# A nanobody against an Actinomycetes transposase

The surface that this nanobody covered on an Actinomycetes transposase comprised helical stretches and their adjoining loops. Nonpolar side chains lay there among acidic, basic and neutral polar ones.

Target sequence: MSIIMESMGKKRPRPRRSFTPEFKAEIVELCQRGDRTLRQVSQDFDLTETAVRDWVKQADLDAGARTDGLTSSERDELAQLRRENRRLREDVDILKRATAFFAKETR

Starting nanobody: QVQLVESGGGLVQPGRSLRLSCAASGYTLSHSSTAWYRQAPGKQRELVASIARDGSTDYADSVKGRFTISRDNGKNTVYLQMNSLKPEDTAVYYCNVPLFDYWGQGTQVTVSS

A model of the two together, with the target as the first chain:
Amino acid sequence: MSIIMESMGKKRPRPRRSFTPEFKAEIVELCQRGDRTLRQVSQDFDLTETAVRDWVKQADLDAGARTDGLTSSERDELAQLRRENRRLREDVDILKRATAFFAKETR
Amino acid sequence: QVQLVESGGGLVQPGRSLRLSCAASGYTLSHSSTAWYRQAPGKQRELVASIARDGSTDYADSVKGRFTISRDNGKNTVYLQMNSLKPEDTAVYYCNVPLFDYWGQGTQVTVSS
Repeated sequence: MSIIMESMGKKRPRPRRSFTPEFKAEIVELCQRGDRTLRQVSQDFDLTETAVRDWVKQADLDAGARTDGLTSSERDELAQLRRENRRLREDVDILKRATAFFAKETR
Repeated sequence: QVQLVESGGGLVQPGRSLRLSCAASGYTLSHSSTAWYRQAPGKQRELVASIARDGSTDYADSVKGRFTISRDNGKNTVYLQMNSLKPEDTAVYYCNVPLFDYWGQGTQVTVSS
């Protein structure tokens, strides 16, 4: 029991947090308003600066305020097309194997 | 790619005026704060003026009443009108978008008789 308790005394990883779109929008607005720096907002809400910066960048992309990346809609479409492409490649592989099998069956 | 390009610097006599421009590409300046900083030789960079998303402005005490920051959303450009220039205003002036830490290359302002 004590050895297990000492092992459990190691620092646990923080739980991963999920954030609502409404919360992200509030953080983005605070940063864009500029009353506090991005660092101050990150510290005040216990967020990483990287996460906050990504949220603000994505919001600006979606609003058309910058052009150096994809909108959320474009990213979602790209992900869907990549999944479909992988599935189509799998289907072609299946058909190639099936065709090879049937070619051996027909002499 | 986001780019900030300053212009309008130069050599002027004390008491004269200059207008600096910061033109942005790849980013719409009206979506967050834009700031002007300056750095004189041997000194730390200091904030001169800022304009917020809602258009509200703020100024360093040393330039209040002499400098005016403004934004033209149609041209995606922020200006710094510098009146009653003093030798102490001599510096390289930088345009900055603090939210993403974007900086221009700077423009030299020299006030000398």

All structures and binding effects described here were predicted by computation, and none was measured. Residues are numbered sequentially along each chain, without an antibody numbering scheme. Each mutant was made from, and compared with, the best design so far, called the incumbent.

At the start, the nanobody's CDR1 loop met target D60, A65 and T67, and CDR2 reached target Q32. In CDR3, L99 and F100 gathered around target V56, while Y102 hydrogen-bonded to target R66.

## H31D

With H31D in CDR1, predicted affinity fell sharply. Histidine had hydrogen-bonded to target D60 and rested against A65, whereas the mutant could not be placed reliably. Aspartate would bring a negative charge up to D60, making repulsion a likely cause.

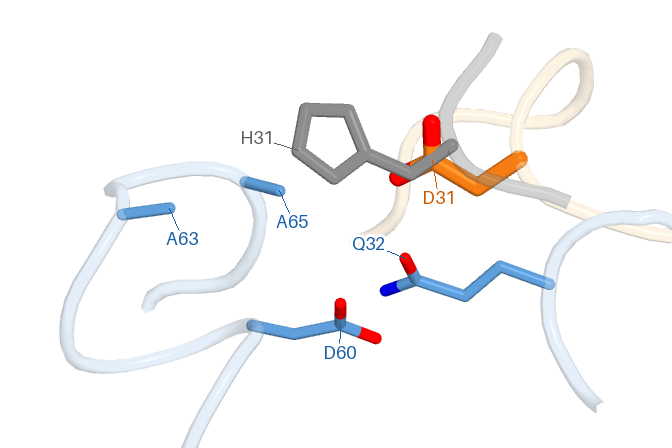
H31D near target Q32, D60, A63 and A65, with the old side chain gray, the new one orange and target residues blue. The close-ups each come from a single predicted structure, whose polar contacts are dashed; a bond that most other predictions lack is treated as absent in the text.

## S32Y

The CDR1 substitution S32Y made the modelled interaction much weaker. Serine had only grazed target Q32, and tyrosine left no dependable binding geometry. The large ring may have found too little room.

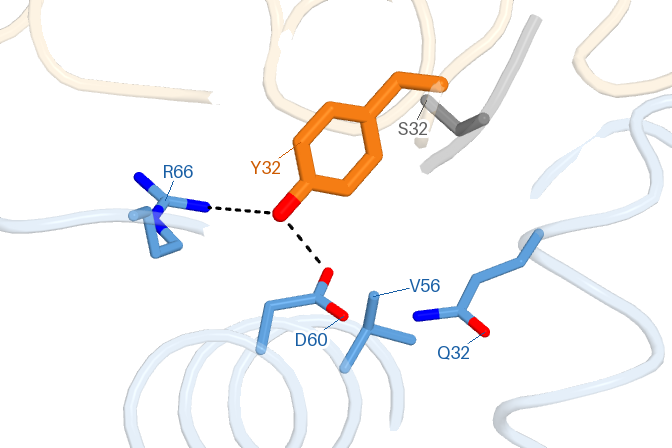
S32Y with target Q32, V56, D60 and R66.

## L99F

L99F in CDR3 left predicted binding essentially unchanged. Leucine had packed against target C31, Q32, L38 and V56. Phenylalanine kept all but Q32 and added packing and a backbone hydrogen bond with target R53, while binder Y27 settled against target R66. This largely nonpolar patch apparently accepted either hydrophobic side chain, and leucine was retained.

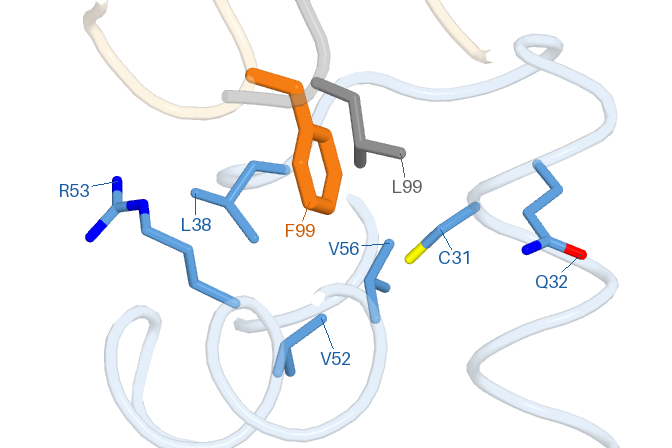
L99F among target C31, Q32, L38, R53 and V56.

## Y27W

After Y27W in CDR1, predicted binding was greatly reduced. Tyrosine had made only light contact with target D60, A65 and R66, yet the tryptophan mutant yielded no trustworthy complex. Such slight contacts did not account for the loss, though the larger ring may have disturbed the loop's shape.

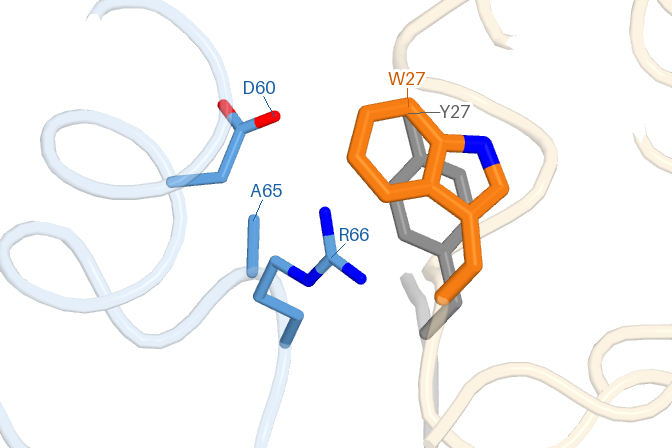
Y27W near target D60, A65 and R66.

## A52L

With A52L in CDR2, predicted affinity rose, and this mutant became the incumbent. Alanine had scarcely reached target R33, whereas leucine lay against target G34. Glycine leaves its backbone accessible, and leucine plausibly had the reach to cover it. Binder R53 also gained a salt bridge to target E29.

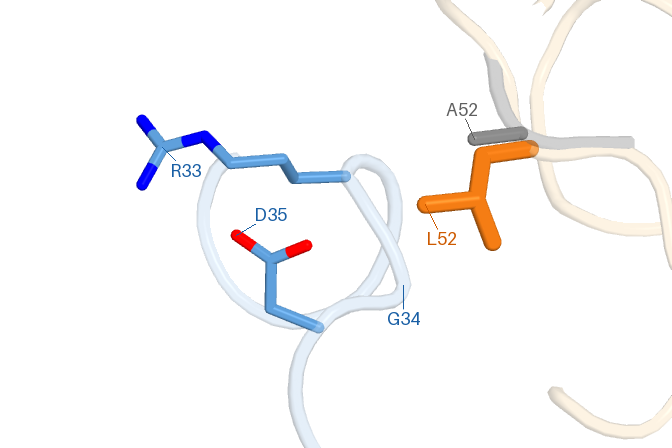
A52L beside target R33, G34 and D35.

## S33H

S33H in CDR1 reduced predicted binding. Serine had lightly brushed target Q32, R33 and G34, and histidine pressed more closely on G34. That contact did not explain the loss, although the ring might have crowded binder L52, which used the same glycine.

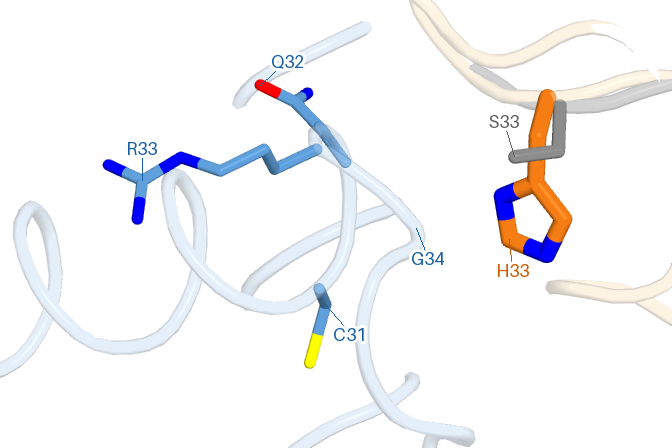
S33H with target C31, Q32, R33 and G34.

## L52S

With L52S, the modelled interaction became far weaker. Serine held no persistent contact with the target, so the packing against G34 disappeared, as did the salt bridge from binder R53 to target E29. A short polar side chain was presumably unable to replace leucine's nonpolar surface.

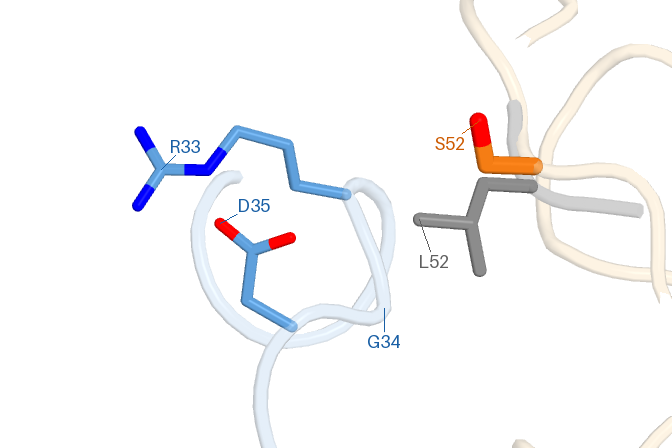
L52S beside target R33, G34 and D35.

## L52M

L52M lowered predicted affinity. Methionine still lay against target G34, but binder R53 lost its salt bridge to target E29. Reaching the glycine was evidently insufficient, and a flexible, unbranched chain may have seated CDR2 less well than leucine did.

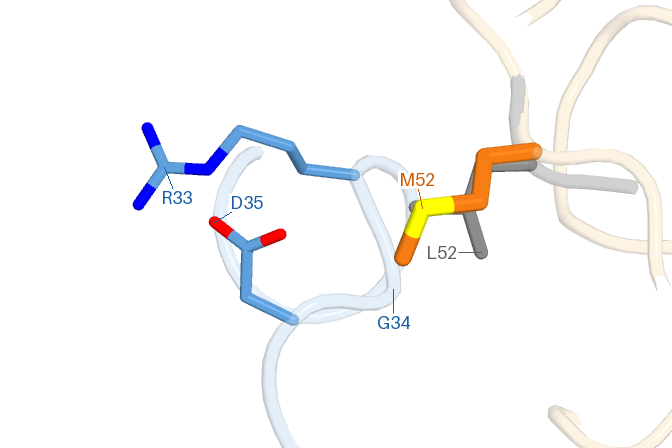
L52M next to target R33, G34 and D35.

## S32K

In the S32K mutant, predicted binding was reduced. In place of serine's glancing contact with target Q32, lysine formed a salt bridge with target D60. Binder Y27 also gained packing against target R66, and binder R53 against target R33. However, binder H31 lost its hold on target D60 and A65, and binder L99 left target Q32. The new ion pair seemed to come at the expense of more useful contacts.

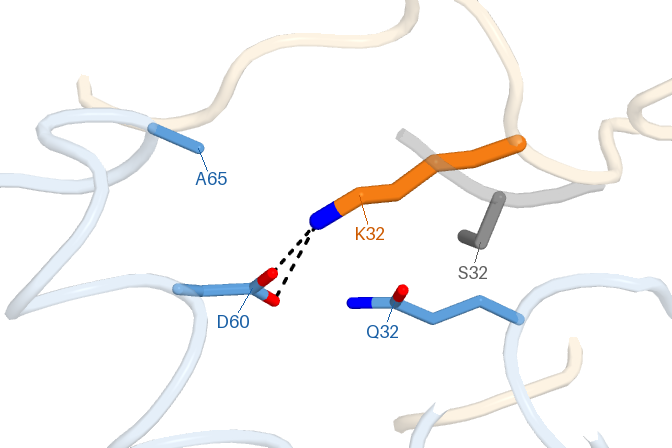
S32K with target Q32, D60 and A65.

## R53K

After R53K in CDR2, predicted affinity held about level. Like arginine, lysine hydrogen-bonded to target Q32 and lay against it, but it made no salt bridge to target E29. That bridge may therefore have been worth little in itself, and was probably not the main reason for the differences at binder position 52. The incumbent kept arginine.

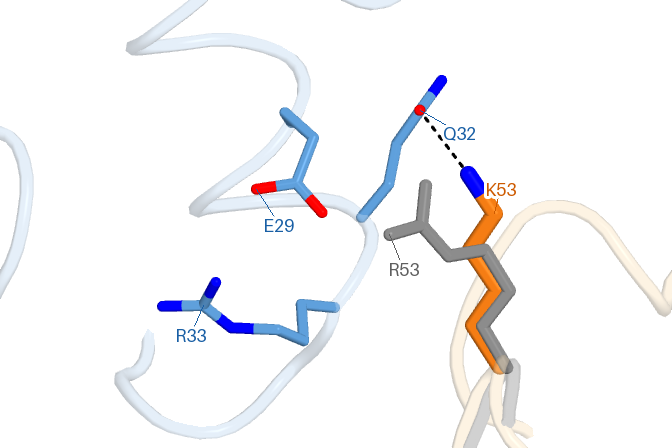
Binder R53K near target E29, Q32 and R33.

## S32A

S32A made no appreciable difference to the modelled interaction, and serine stayed. Alanine skimmed target Q32 just as serine had, so the hydroxyl appeared dispensable. Set beside the losses with tyrosine and lysine, this suggested that small size was what the position needed.

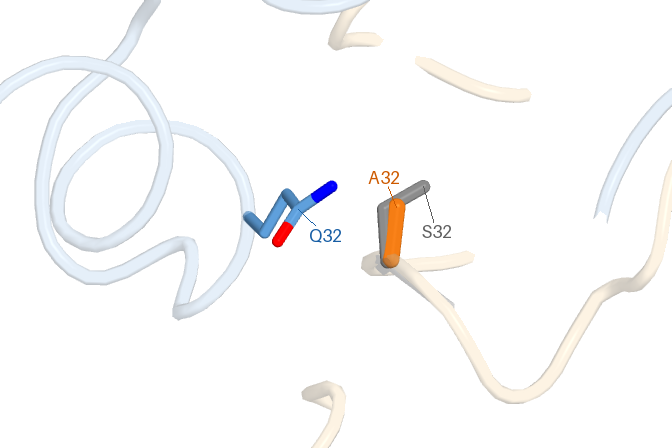
S32A beside target Q32.

## L52F

With L52F, predicted affinity fell. Leucine's close fit against target G34 gave way to marginal contact with R33 and G34. A rigid, flat ring probably could not settle where the branched chain had, and extra hydrophobic bulk seemed no substitute for shape.

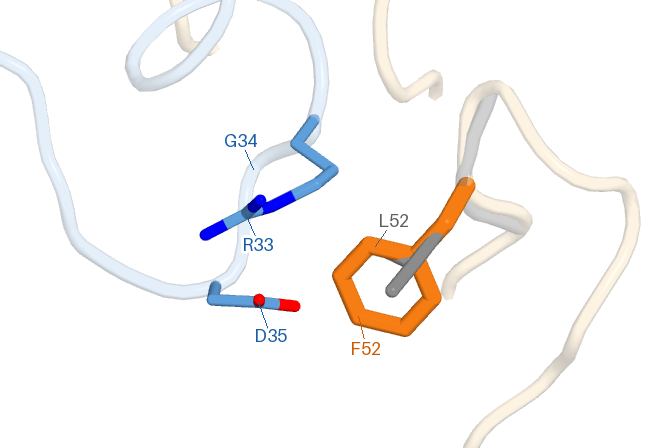
L52F near target R33, G34 and D35.

## Y27V

Y27V weakened the modelled interaction. Tyrosine had brushed target D60, A65 and R66, and valine kept only faint contact with the last two. This small difference hardly explained the outcome. Since tryptophan had also fared poorly, tyrosine may have been the size needed to support CDR1.

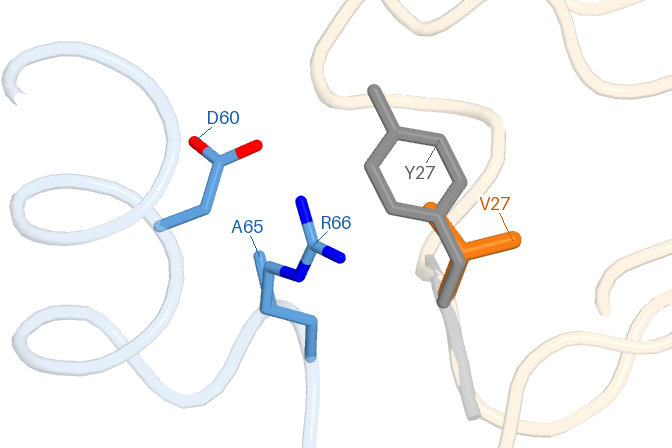
Y27V with target D60, A65 and R66.

## L99R

L99R caused a steep fall in predicted affinity. Leucine had nestled among target C31, Q32, L38 and V56, but with arginine no credible bound arrangement emerged. Burying a charge without a partner is costly, which would explain why a patch that tolerated phenylalanine rejected arginine.

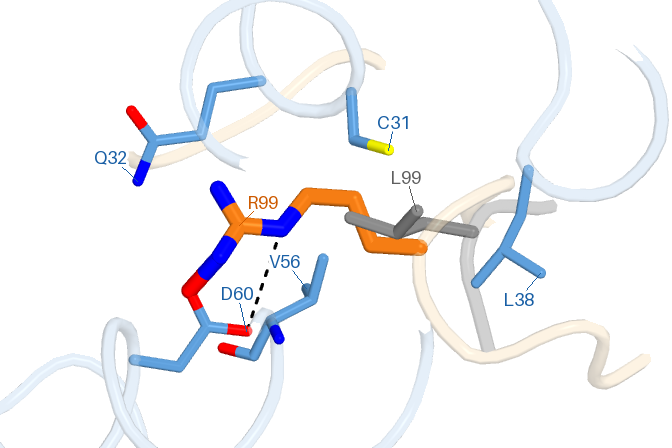
L99R among target C31, Q32, L38, V56 and D60.

## Y102R

With Y102R in CDR3, predicted binding was about the same. Tyrosine's hydrogen bond to target R66 vanished, and arginine found no lasting partner. Binder H31 also lost its hydrogen bond to target D60, and binder F100 its packing against target R53 and V56. The contacts did not reveal why these losses cost so little. Tyrosine remained in the incumbent.

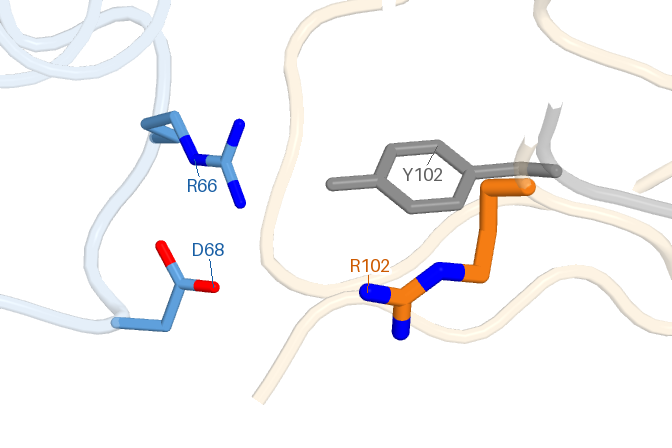
Y102R near target R66 and D68.

## G26R

G26R in CDR1 improved predicted binding and joined L52 in a new incumbent. Glycine had offered only a backbone-to-backbone hydrogen bond with target T67. Arginine preserved it, added hydrogen bonds to both the backbone and the side chain of T67, and rested against target D68. The long side chain presumably secured more of this target loop. Its positive charge may also have suited D68, although no salt bridge appeared.

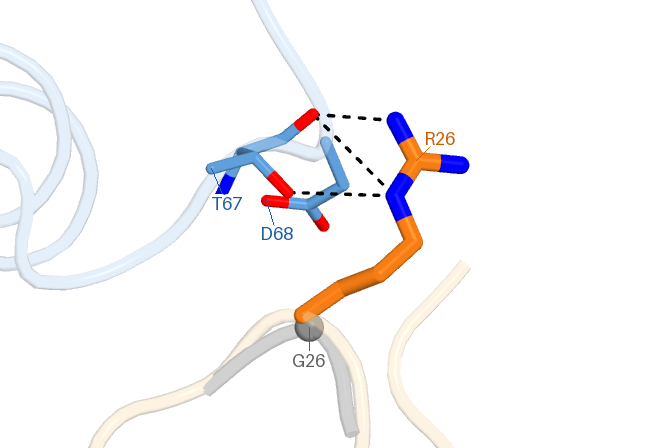
G26R beside target T67 and D68.

## H31R

With H31R, the modelled interaction grew stronger, and the substitution was carried forward alongside R26 and L52. Histidine's hydrogen bond to target D60 became a salt bridge, and arginine lay against D60 as well as A65. Elsewhere, binder L99 gained a backbone hydrogen bond to target R53, while binder F100 stopped packing against that residue and binder R53 lost its hydrogen bond to target Q32. Charge complementarity with D60 was the likeliest reason for the gain, consistent with the heavy loss from aspartate here.

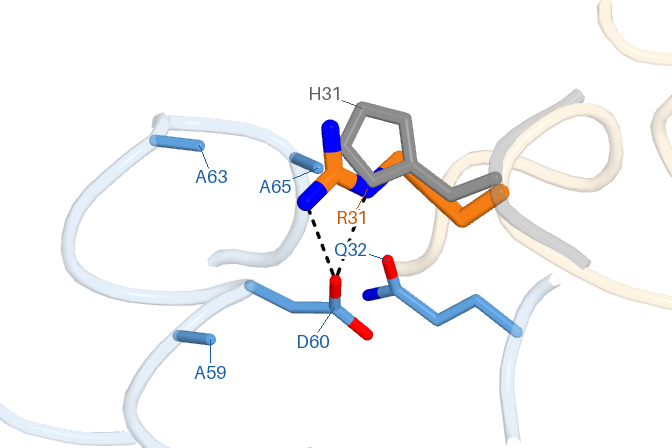
H31R with target Q32, A59, D60, A63 and A65.

## Y27N

Y27N severely reduced predicted binding. In this incumbent, tyrosine lay against target R66, whereas the asparagine mutant could not be positioned with any certainty. A small amide would lack the ring's broad packing surface, and perhaps also the support it lent CDR1.

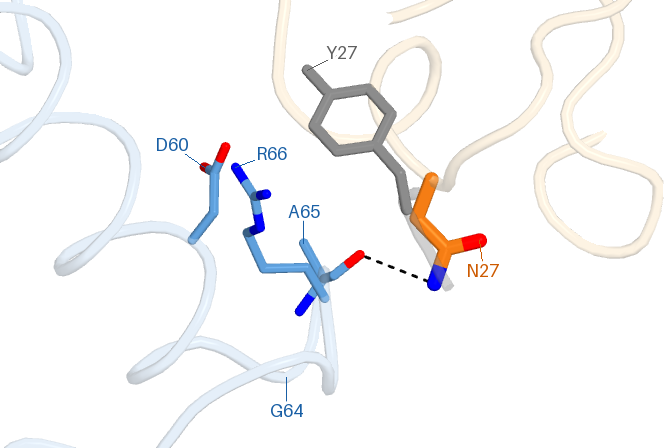
Y27N near target D60, G64, A65 and R66.

## The final design: G26R, H31R and A52L

The best design overall carried G26R, H31R and A52L. Its predicted binding was far better than that of the starting nanobody, and its interface was modelled with confidence.

Final nanobody: QVQLVESGGGLVQPGRSLRLSCAASRYTLSRSSTAWYRQAPGKQRELVASILRDGSTDYADSVKGRFTISRDNGKNTVYLQMNSLKPEDTAVYYCNVPLFDYWGQGTQVTVSS

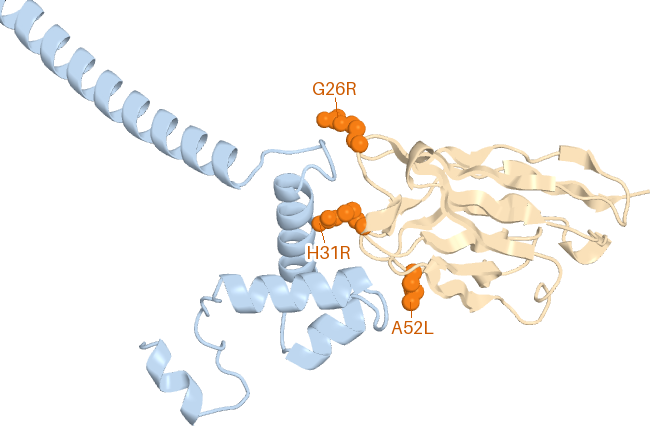
The whole final complex, with the target pale blue, the binder pale orange and the side chains from G26R, H31R and A52L as orange spheres.

## What this target wants from a binder

The predictions favored a hydrophobic center with polar contacts around it. In CDR3, leucine or phenylalanine at binder position 99 suited the patch formed by target C31, L38 and V56, with binder F100 alongside on target V56 and K57. In CDR1, arginine was favored at position 31 to pair with target D60, and at position 26 to engage target T67 and D68. Between them, binder T28 hydrogen-bonded to target A65, and tyrosine at 27 outperformed every replacement tried. In CDR2, leucine at 52 gave the best modelled fit over target G34, while either arginine or lysine at 53 served against target Q32.

The predictions argued against an acidic residue at binder position 31, arginine at 99, large side chains at 32 and histidine at 33. They also favored caution at positions that only grazed the target, since substitutions at binder 27 and 32 brought large losses in predicted binding.